Designing a binder for a DUF4145 domain-containing protein

The target is a DUF4145 domain-containing protein from Actinomycetes.

Target sequence: MSDFWITQKPDVWAPQYVEGQAPADVPQAIAKAAGEAHRGHSIGNYMSAILMARTVIEATAKDKGIGVRGLQPKIEELRAREFIREHVKEEAHEIRHFGNDMAHGDLDIPVVEEDSAEVLTLMDEILNEVYQSPARLAAARERRLARRDIGSHA

Starting binder, a 90-residue minibinder and the first reference: SSELEKLIEEMKKALKEIFKEDPEAEIEIKPAYDPKKNTLTLSVEIELSMLPTMKQLENVMKVLKKYYPKIKKVLKKEYGIKNLKIKLIL

Structure prediction before any mutation:
């Protein structure tokens, strides 16, 4: 029961939808692609899941108005515009390097579950940093301010 | 043109077919030869205007796996090039 981190597999890290609500601050297409990456991983499609994770990072930068070409400068610009912290930038570059390494060399070299799981964990952390964590902070602030207004009209 | 160029163009066409629904998709295949390692690297650059599906990504890998042995055989037979690497940038 207390094996919490293991039971928090990629499915728990994926963006979630609440029925009848707008997507949880992750754009619908990006959230869907991240979910598809996790589904591919769950059925052993590890290389495609890694490639999808890379395209999710690309799309995230584009959604934030970053127009430079290339994944490497997009990650740098995400950091420069303060959408992500420094260690998250380093994680994004690990995904970029990992995807490049997986596409280099002999196509018969196996991609294993651990490779894909690590990449998906990093992808989920990036989406949380860019979309979900700021949204949670904004929602908490709105609730606090709304309570102050209610209390002042007593 | 050479048998190598024909195979590379066939591979490029197969990749374009996967992404035919994306009219702005750009596919480039850039060869680079390293004489010290006797290795040709084919950099397959795919730029999309839409998020791909998992099926499309699976099909990219299938195309690369289909053409890898064909190109490697031609490189050895016609050019004496021992090693082939395919670098996918997507």
């Amino acid at each position: 029961m207390s094996d919490f981190w293991i039971t928090q597999k990629p499915d728990v890290w994926a963006p979630q939808y609440v029925e009848g609500q707008a997507p949880a601050d992750v754009p619908q297409a990006i959230a869907k692609a991240a979910g598809e990456a996790h589904r591919g991983h769950s059925i052993g499609n590890y290389m495609s899941a890694i490639l999808m994770a890379r395209t999710v990072i690309e799309a995230t930068a584009k959604d934030k108005g970053i127009g430079v070409r290339g994944l490497q400068p997009k990650i740098e610009e995400l950091r420069a515009r303060e959408f992500i912290r420094e260690h998250v930038k380093e994680e994004a570059h690990e995904i970029r390097h990992f995807g490049n390494d997986m596409a280099h060399g002999d196509l018969d070299i196996p991609v294993v579950e651990e490779d894909s799981a690590e990449v998906l964990t990093l992808m989920d952390e990036i989406l949380n940093e860019v979309y979900q964590s700021p949204a949670r902070l904004a929602a908490a602030r709105e609730r606090r301010l709304a309570r102050r207004d209610i209390g002042s009209h007593a | 043109s050479s048998e190598l160029e024909k195979l590379i163009e066939e591979m490029k066409k197969a990749l374009k077919e996967i992404f035919k629904e994306d009219p702005e998709a750009e596919i480039e295949i850039k060869p680079a030869y390293d004489p010290k390692k006797n290795t040709l690297t084919l950099s397959v650059e795919i730029e999309l205007s839409m998020l791909p599906t998992m099926k499309q990504l699976e099909n990219v890998m299938k195309v690369l796996k289909k053409y890898y042995p064909k190109i490697k055989k031609v490189l050895k037979k016609e050019y004496g090039i021992k090693n082939l690497k395919i670098k996918l940038i997507l």

All structures and binding effects described here are predicted, and none is measured.

Mutant 1. The binder's edits are serine 49 to tyrosine, proline 52 to glutamine and leucine 57 to asparagine, and predicted affinity drops sharply. In the reference, Pro52 rests on target Thr55, and Leu57 on target Leu51 and Met52. The mutant cannot be placed reliably, perhaps because polar amides suit this largely nonpolar surface poorly.

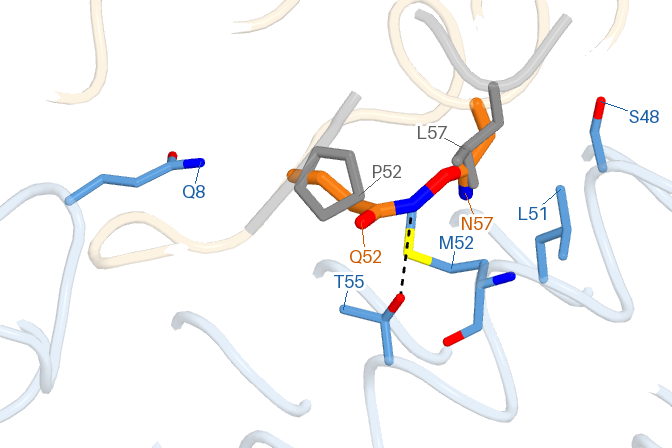
Leucine 57 to asparagine and proline 52 to glutamine near target Leu51, Met52 and Thr55, with old side chains gray, new ones orange and target residues blue. In every panel, a dashed line is a polar contact in that particular model; the description keeps to bonds found in a majority of the models.

Mutant 2. After proline 52 to threonine, leucine 64 to methionine and lysine 87 to tyrosine, computed affinity decreases greatly. Again no dependable complex emerges. Binder Leu64 and Lys87 only graze the target, so suspicion falls on losing Pro52, whose rigid ring may shape its loop, though neither mutant tests that alone.

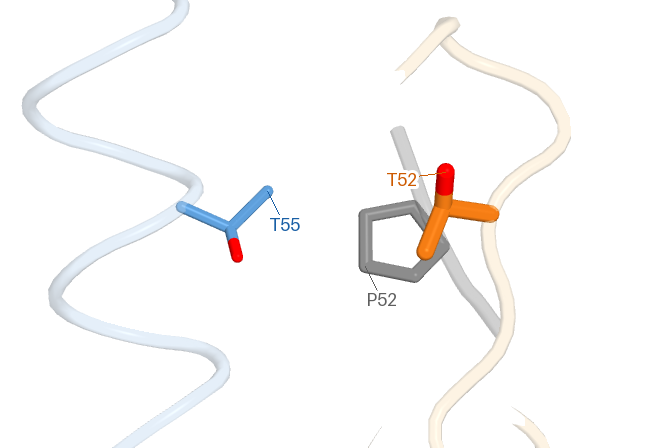
Proline 52 to threonine beside target Thr55.

Mutant 3. With methionine 54 to arginine and isoleucine 86 to glutamine, the interface is predicted to be worse than the reference's. Binder Met54 lies against target Glu36, Ser48 and Met52. Arginine gives up that packing for a salt bridge to Glu36 and brings its positive charge near target Arg39, plausibly a poor trade. Binder position 86 makes only faint contact either way.

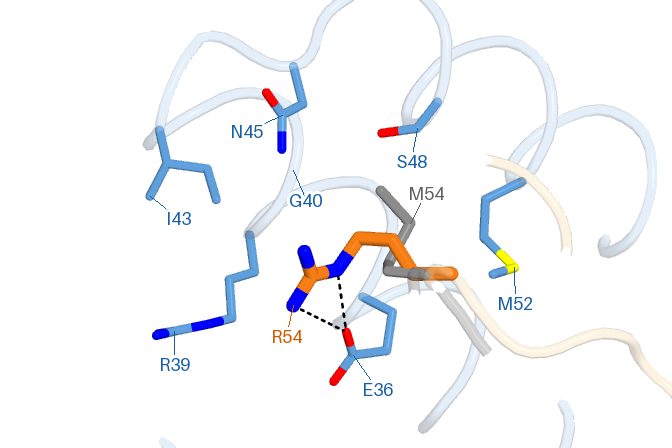
Methionine 54 to arginine near target Glu36, Arg39, Ser48 and Met52.

Mutant 4. The binder takes leucine 51 to lysine and leucine 88 to alanine, and its modelled affinity falls steeply. Binder Leu51 normally nestles among target Ala29, Ile30, Ala33, Thr55 and Ala59, while Leu88 covers the target's own Leu51. The mutant's position is uncertain, but charging a greasy pocket and shortening a packing side chain could both be costly.

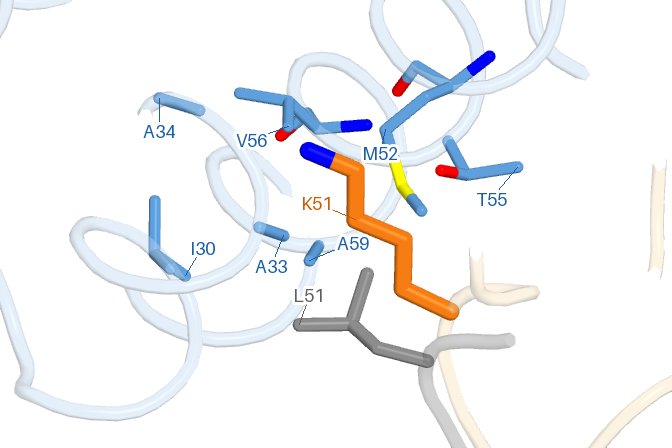
Leucine 51 to lysine, overlaid on the reference's pose, among target Ile30, Ala33, Thr55 and Ala59.

Mutant 5. If the binder acquires glutamate 58 to aspartate and lysine 65 to arginine, the complex is expected to be more stable. Binder Glu58 hydrogen-bonds to target Asn45, whereas the shorter aspartate bonds to both Asn45 and Ser48. Arg65 leans on target Leu107 just as lysine does. The added bond is a plausible explanation, although the edits are not separated. This mutant becomes the reference.

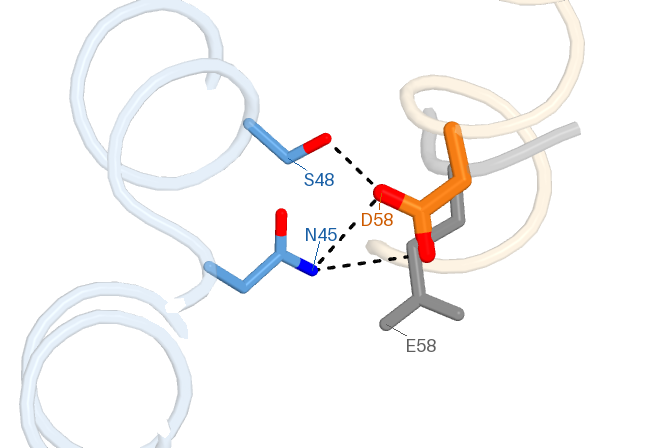
Glutamate 58 to aspartate beside target Asn45 and Ser48.

Mutant 6. For glutamate 26 to lysine, leucine 48 to methionine and leucine 90 to glutamate, predicted affinity is down. The binder loses the salt bridge from Glu26 to target Arg69, and both the Leu48 backbone hydrogen bond and the Glu47 salt bridge to target Lys62. Its residue 90 leaves target Thr55 for target Glu58, putting acid beside acid. Any of these changes could contribute.

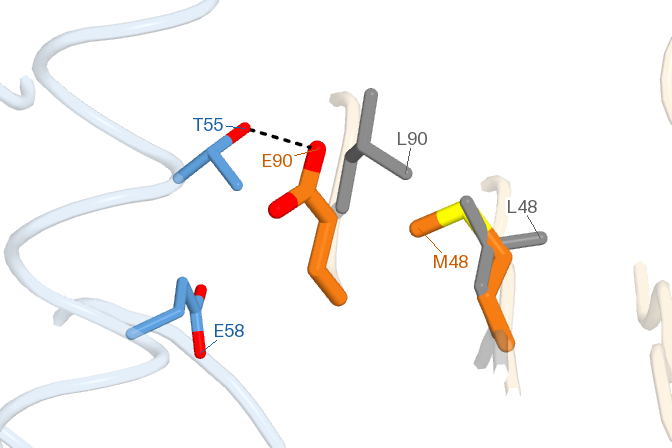
Leucine 90 to glutamate and leucine 48 to methionine, with the old binder overlaid on the new pose and target Thr55 and Glu58 shown.

Mutant 7. Following methionine 61 to leucine, leucine 88 to isoleucine and leucine 90 to isoleucine, computed affinity increases. Binder Leu61 keeps target Met47 and Leu51 and exchanges Met102 for Ser48. Ile88 stays on target Leu51 and adds Ala103, its backbone now bonding to Arg54 instead of Asn100, while Ile90 remains on target Thr55. Together these branched hydrophobic side chains may fit the target's helix more snugly. All three carry forward in the new reference.

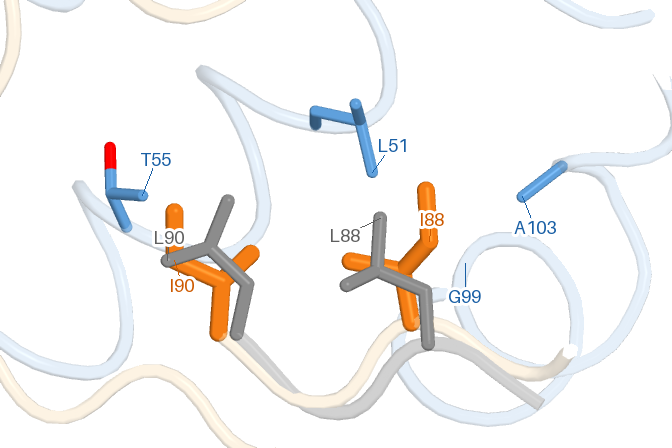
Leucine 88 to isoleucine and leucine 90 to isoleucine near target Leu51, Thr55 and Ala103.

Mutant 8. Leucine 61 to tyrosine, arginine 65 to lysine and isoleucine 90 to valine give a far worse predicted interface. Binder Tyr61 holds target Met47 but loses Ser48 and Leu51, and nearby binder Asp58 loses its bond to target Asn45. Val90 still meets target Thr55, and position 65 is marginal before and after, so the bulky ring is the likeliest cause.

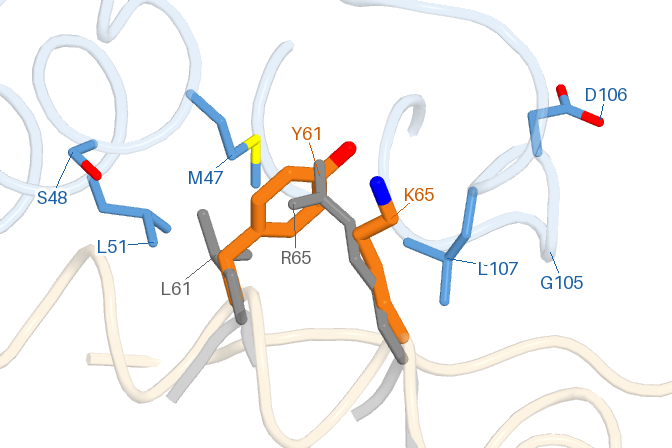
Leucine 61 to tyrosine and arginine 65 to lysine near target Met47, Ser48, Leu51 and Leu107.

Mutant 9. The binder is modified by glutamine 56 to asparagine and lysine 87 to isoleucine, and its modelled affinity holds about steady. Binder position 56 has no lasting target contact in either form, and Ile87 sits against target Asn100 as lysine does, so the lysine's charge seems dispensable. The reference is unchanged.

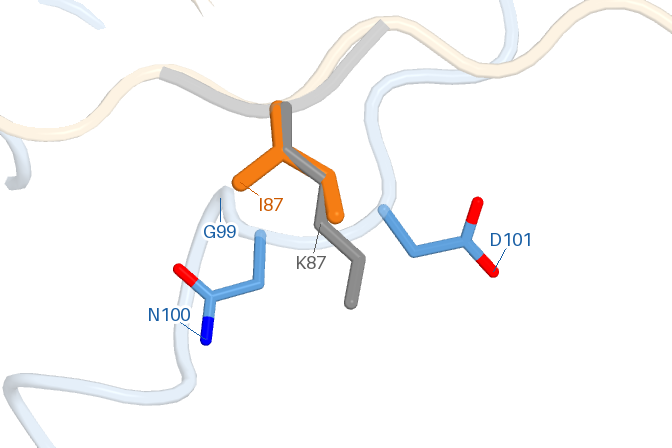
Lysine 87 to isoleucine beside target Asn100.

Mutant 10. Given methionine 54 to phenylalanine, leucine 64 to serine and lysine 87 to glutamine, the complex is expected to be less stable. Binder Phe54 retains methionine's partners and adds target Gly40, Asn45 and Ala49. Gln87 and Ile86 gain hydrogen bonds to the target backbone, and Ser64 brushes target His104. However, binder Asp58 loses its bond to Asn45, possibly crowded by the ring. More contacts need not mean a better fit.

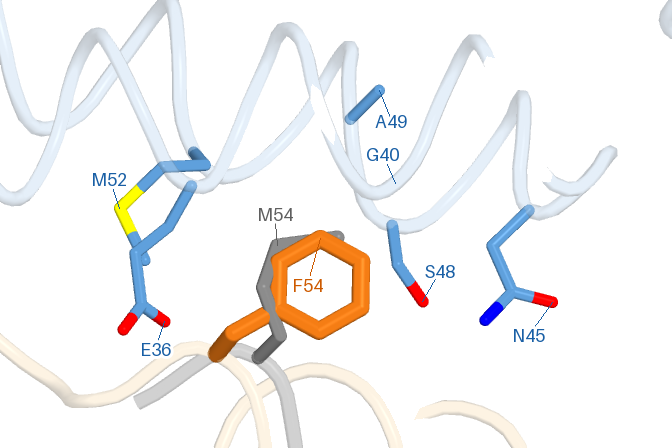
Methionine 54 to phenylalanine among target Glu36, Gly40, Asn45, Ser48, Ala49 and Met52.

Mutant 11. With arginine 65 to histidine and isoleucine 90 to tyrosine, predicted affinity is far down. Binder position 65 stays peripheral, but Tyr90 shifts from target Thr55 to Arg54, and binder Leu51 loses target Ile30, Ala33 and Thr55. The large ring may be levering the neighbouring loop out of its pocket.

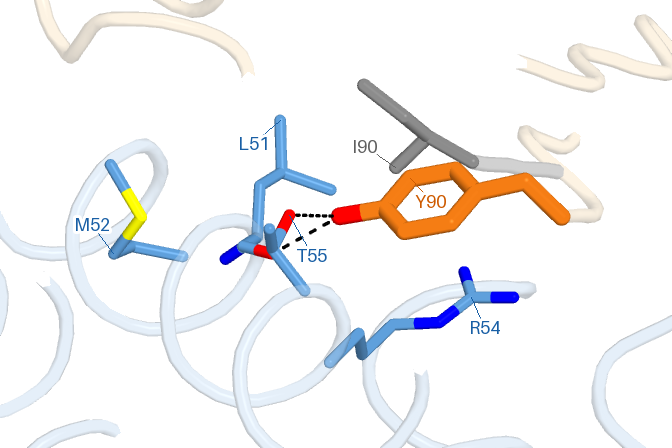
Isoleucine 90 to tyrosine near target Leu51, Arg54 and Thr55.

Mutant 12. After leucine 51 to arginine and isoleucine 89 to glutamate, computed affinity decreases sharply. Binder Arg51 keeps only target Ala33 from the pocket and forms a salt bridge with target Glu36. Glu89, replacing a faint contact, pairs with target Arg54 and hydrogen-bonds to Asn100. Meanwhile binder Met54 and Ile90 lose their contacts with Glu36 and Thr55, respectively. The new polar interactions apparently cannot repay the lost packing.

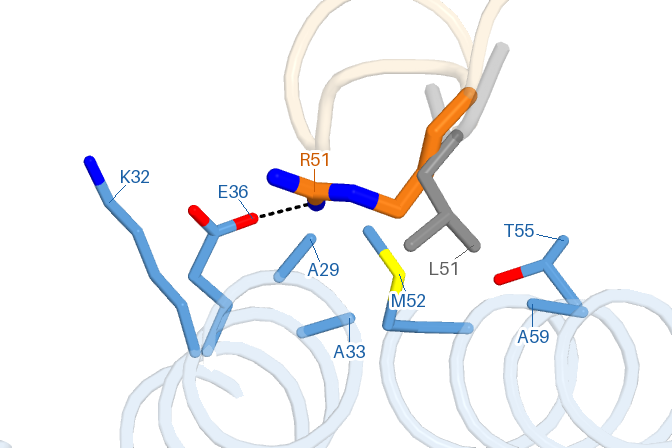
Leucine 51 to arginine near target Ala29, Ala33, Glu36, Thr55 and Ala59.

Mutant 13. Glutamate 26 to aspartate, leucine 51 to methionine and aspartate 58 to asparagine yield a worse predicted interface. Binder Asp26 loses the salt bridge to target Arg69, Met51 misses target Ala29 and Ala59, and Asn58 bonds to target Ser48 but not Asn45. Each conservative edit gives something up, and a new bond from binder Arg65 to the target Leu107 backbone does not appear to compensate.

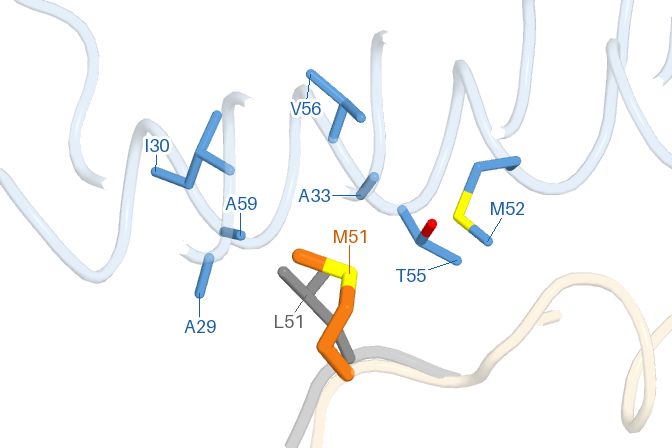
Leucine 51 to methionine among target Ala29, Ile30, Ala33, Thr55 and Ala59.

Mutant 14. The binder receives aspartate 58 to glutamate and leucine 61 to phenylalanine, and its modelled affinity falls. Binder Glu58 keeps the bond to target Asn45 but loses Ser48, reversing the change seen in mutant 5. Phe61 touches the same target residues as leucine, so the contacts do not show whether the ring also costs something.

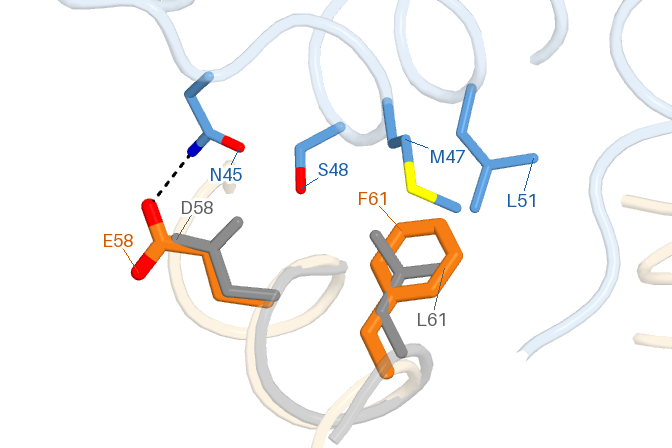
Leucine 61 to phenylalanine and aspartate 58 to glutamate near target Asn45, Met47, Ser48 and Leu51.

Mutant 15. Once the binder acquires glutamine 56 to asparagine, tyrosine 68 to glutamine and lysine 87 to isoleucine, the complex is expected to be more stable. Binder Gln68 preserves tyrosine's contact with target Leu107 and adds a hydrogen bond to Asp108. Binder Leu64 and Arg65 also settle against Leu107, although Glu26 loses its salt bridge to target Arg69. The other two edits are about neutral together in mutant 9, so Gln68 probably accounts for the gain. All three are kept.

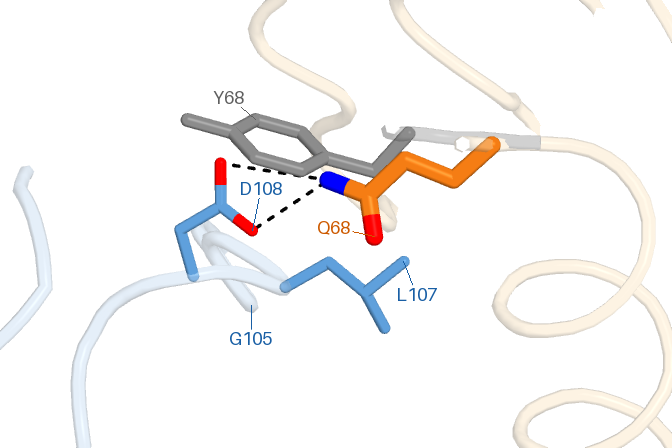
Tyrosine 68 to glutamine beside target Leu107 and Asp108.

Mutant 15 is the best design overall, combining the edits of mutants 5, 7 and 15. Its interface is modelled with confidence, and it is predicted to bind far better than the starting binder.

Final sequence: SSELEKLIEEMKKALKEIFKEDPEAEIEIKPAYDPKKNTLTLSVEIELSMLPTMKNLDNVLKVLRKYQPKIKKVLKKEYGIKNLKIIIII

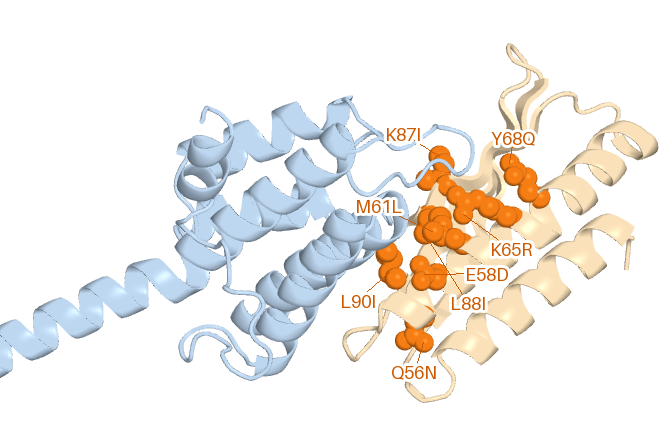
The whole final complex, with the target pale blue, the binder pale orange and side chains that differ from the start as orange spheres.

The predictions favor a hydrophobic centre of closely fitting, nonaromatic side chains. Binder Leu51 fills the pocket of target Ala29, Ile30, Ala33, Thr55 and Ala59. Binder Pro52, Met54 and Leu57 cover target Met52, while Leu61, Ile88 and Ile90 gather around target Leu51.

Around that centre, they favor polar groups of suitable length: aspartate at binder position 58 for target Asn45 and Ser48, and glutamine at 68 for target Asp108. Binder Leu64, Arg65, Gln68 and Ile86 surround target Leu107, and the strand carrying Ile86 and Ile88 makes backbone hydrogen bonds with that same target loop. Binder positions 56 and 87 appear tolerant.

Most edits are tested in groups, so the cautions are inferences. The predictions argue against charges at binder positions 51, 54 and 90, even where a salt bridge forms, against aromatic rings at 54, 61 and 90, and against polar replacements for Pro52 and Leu57.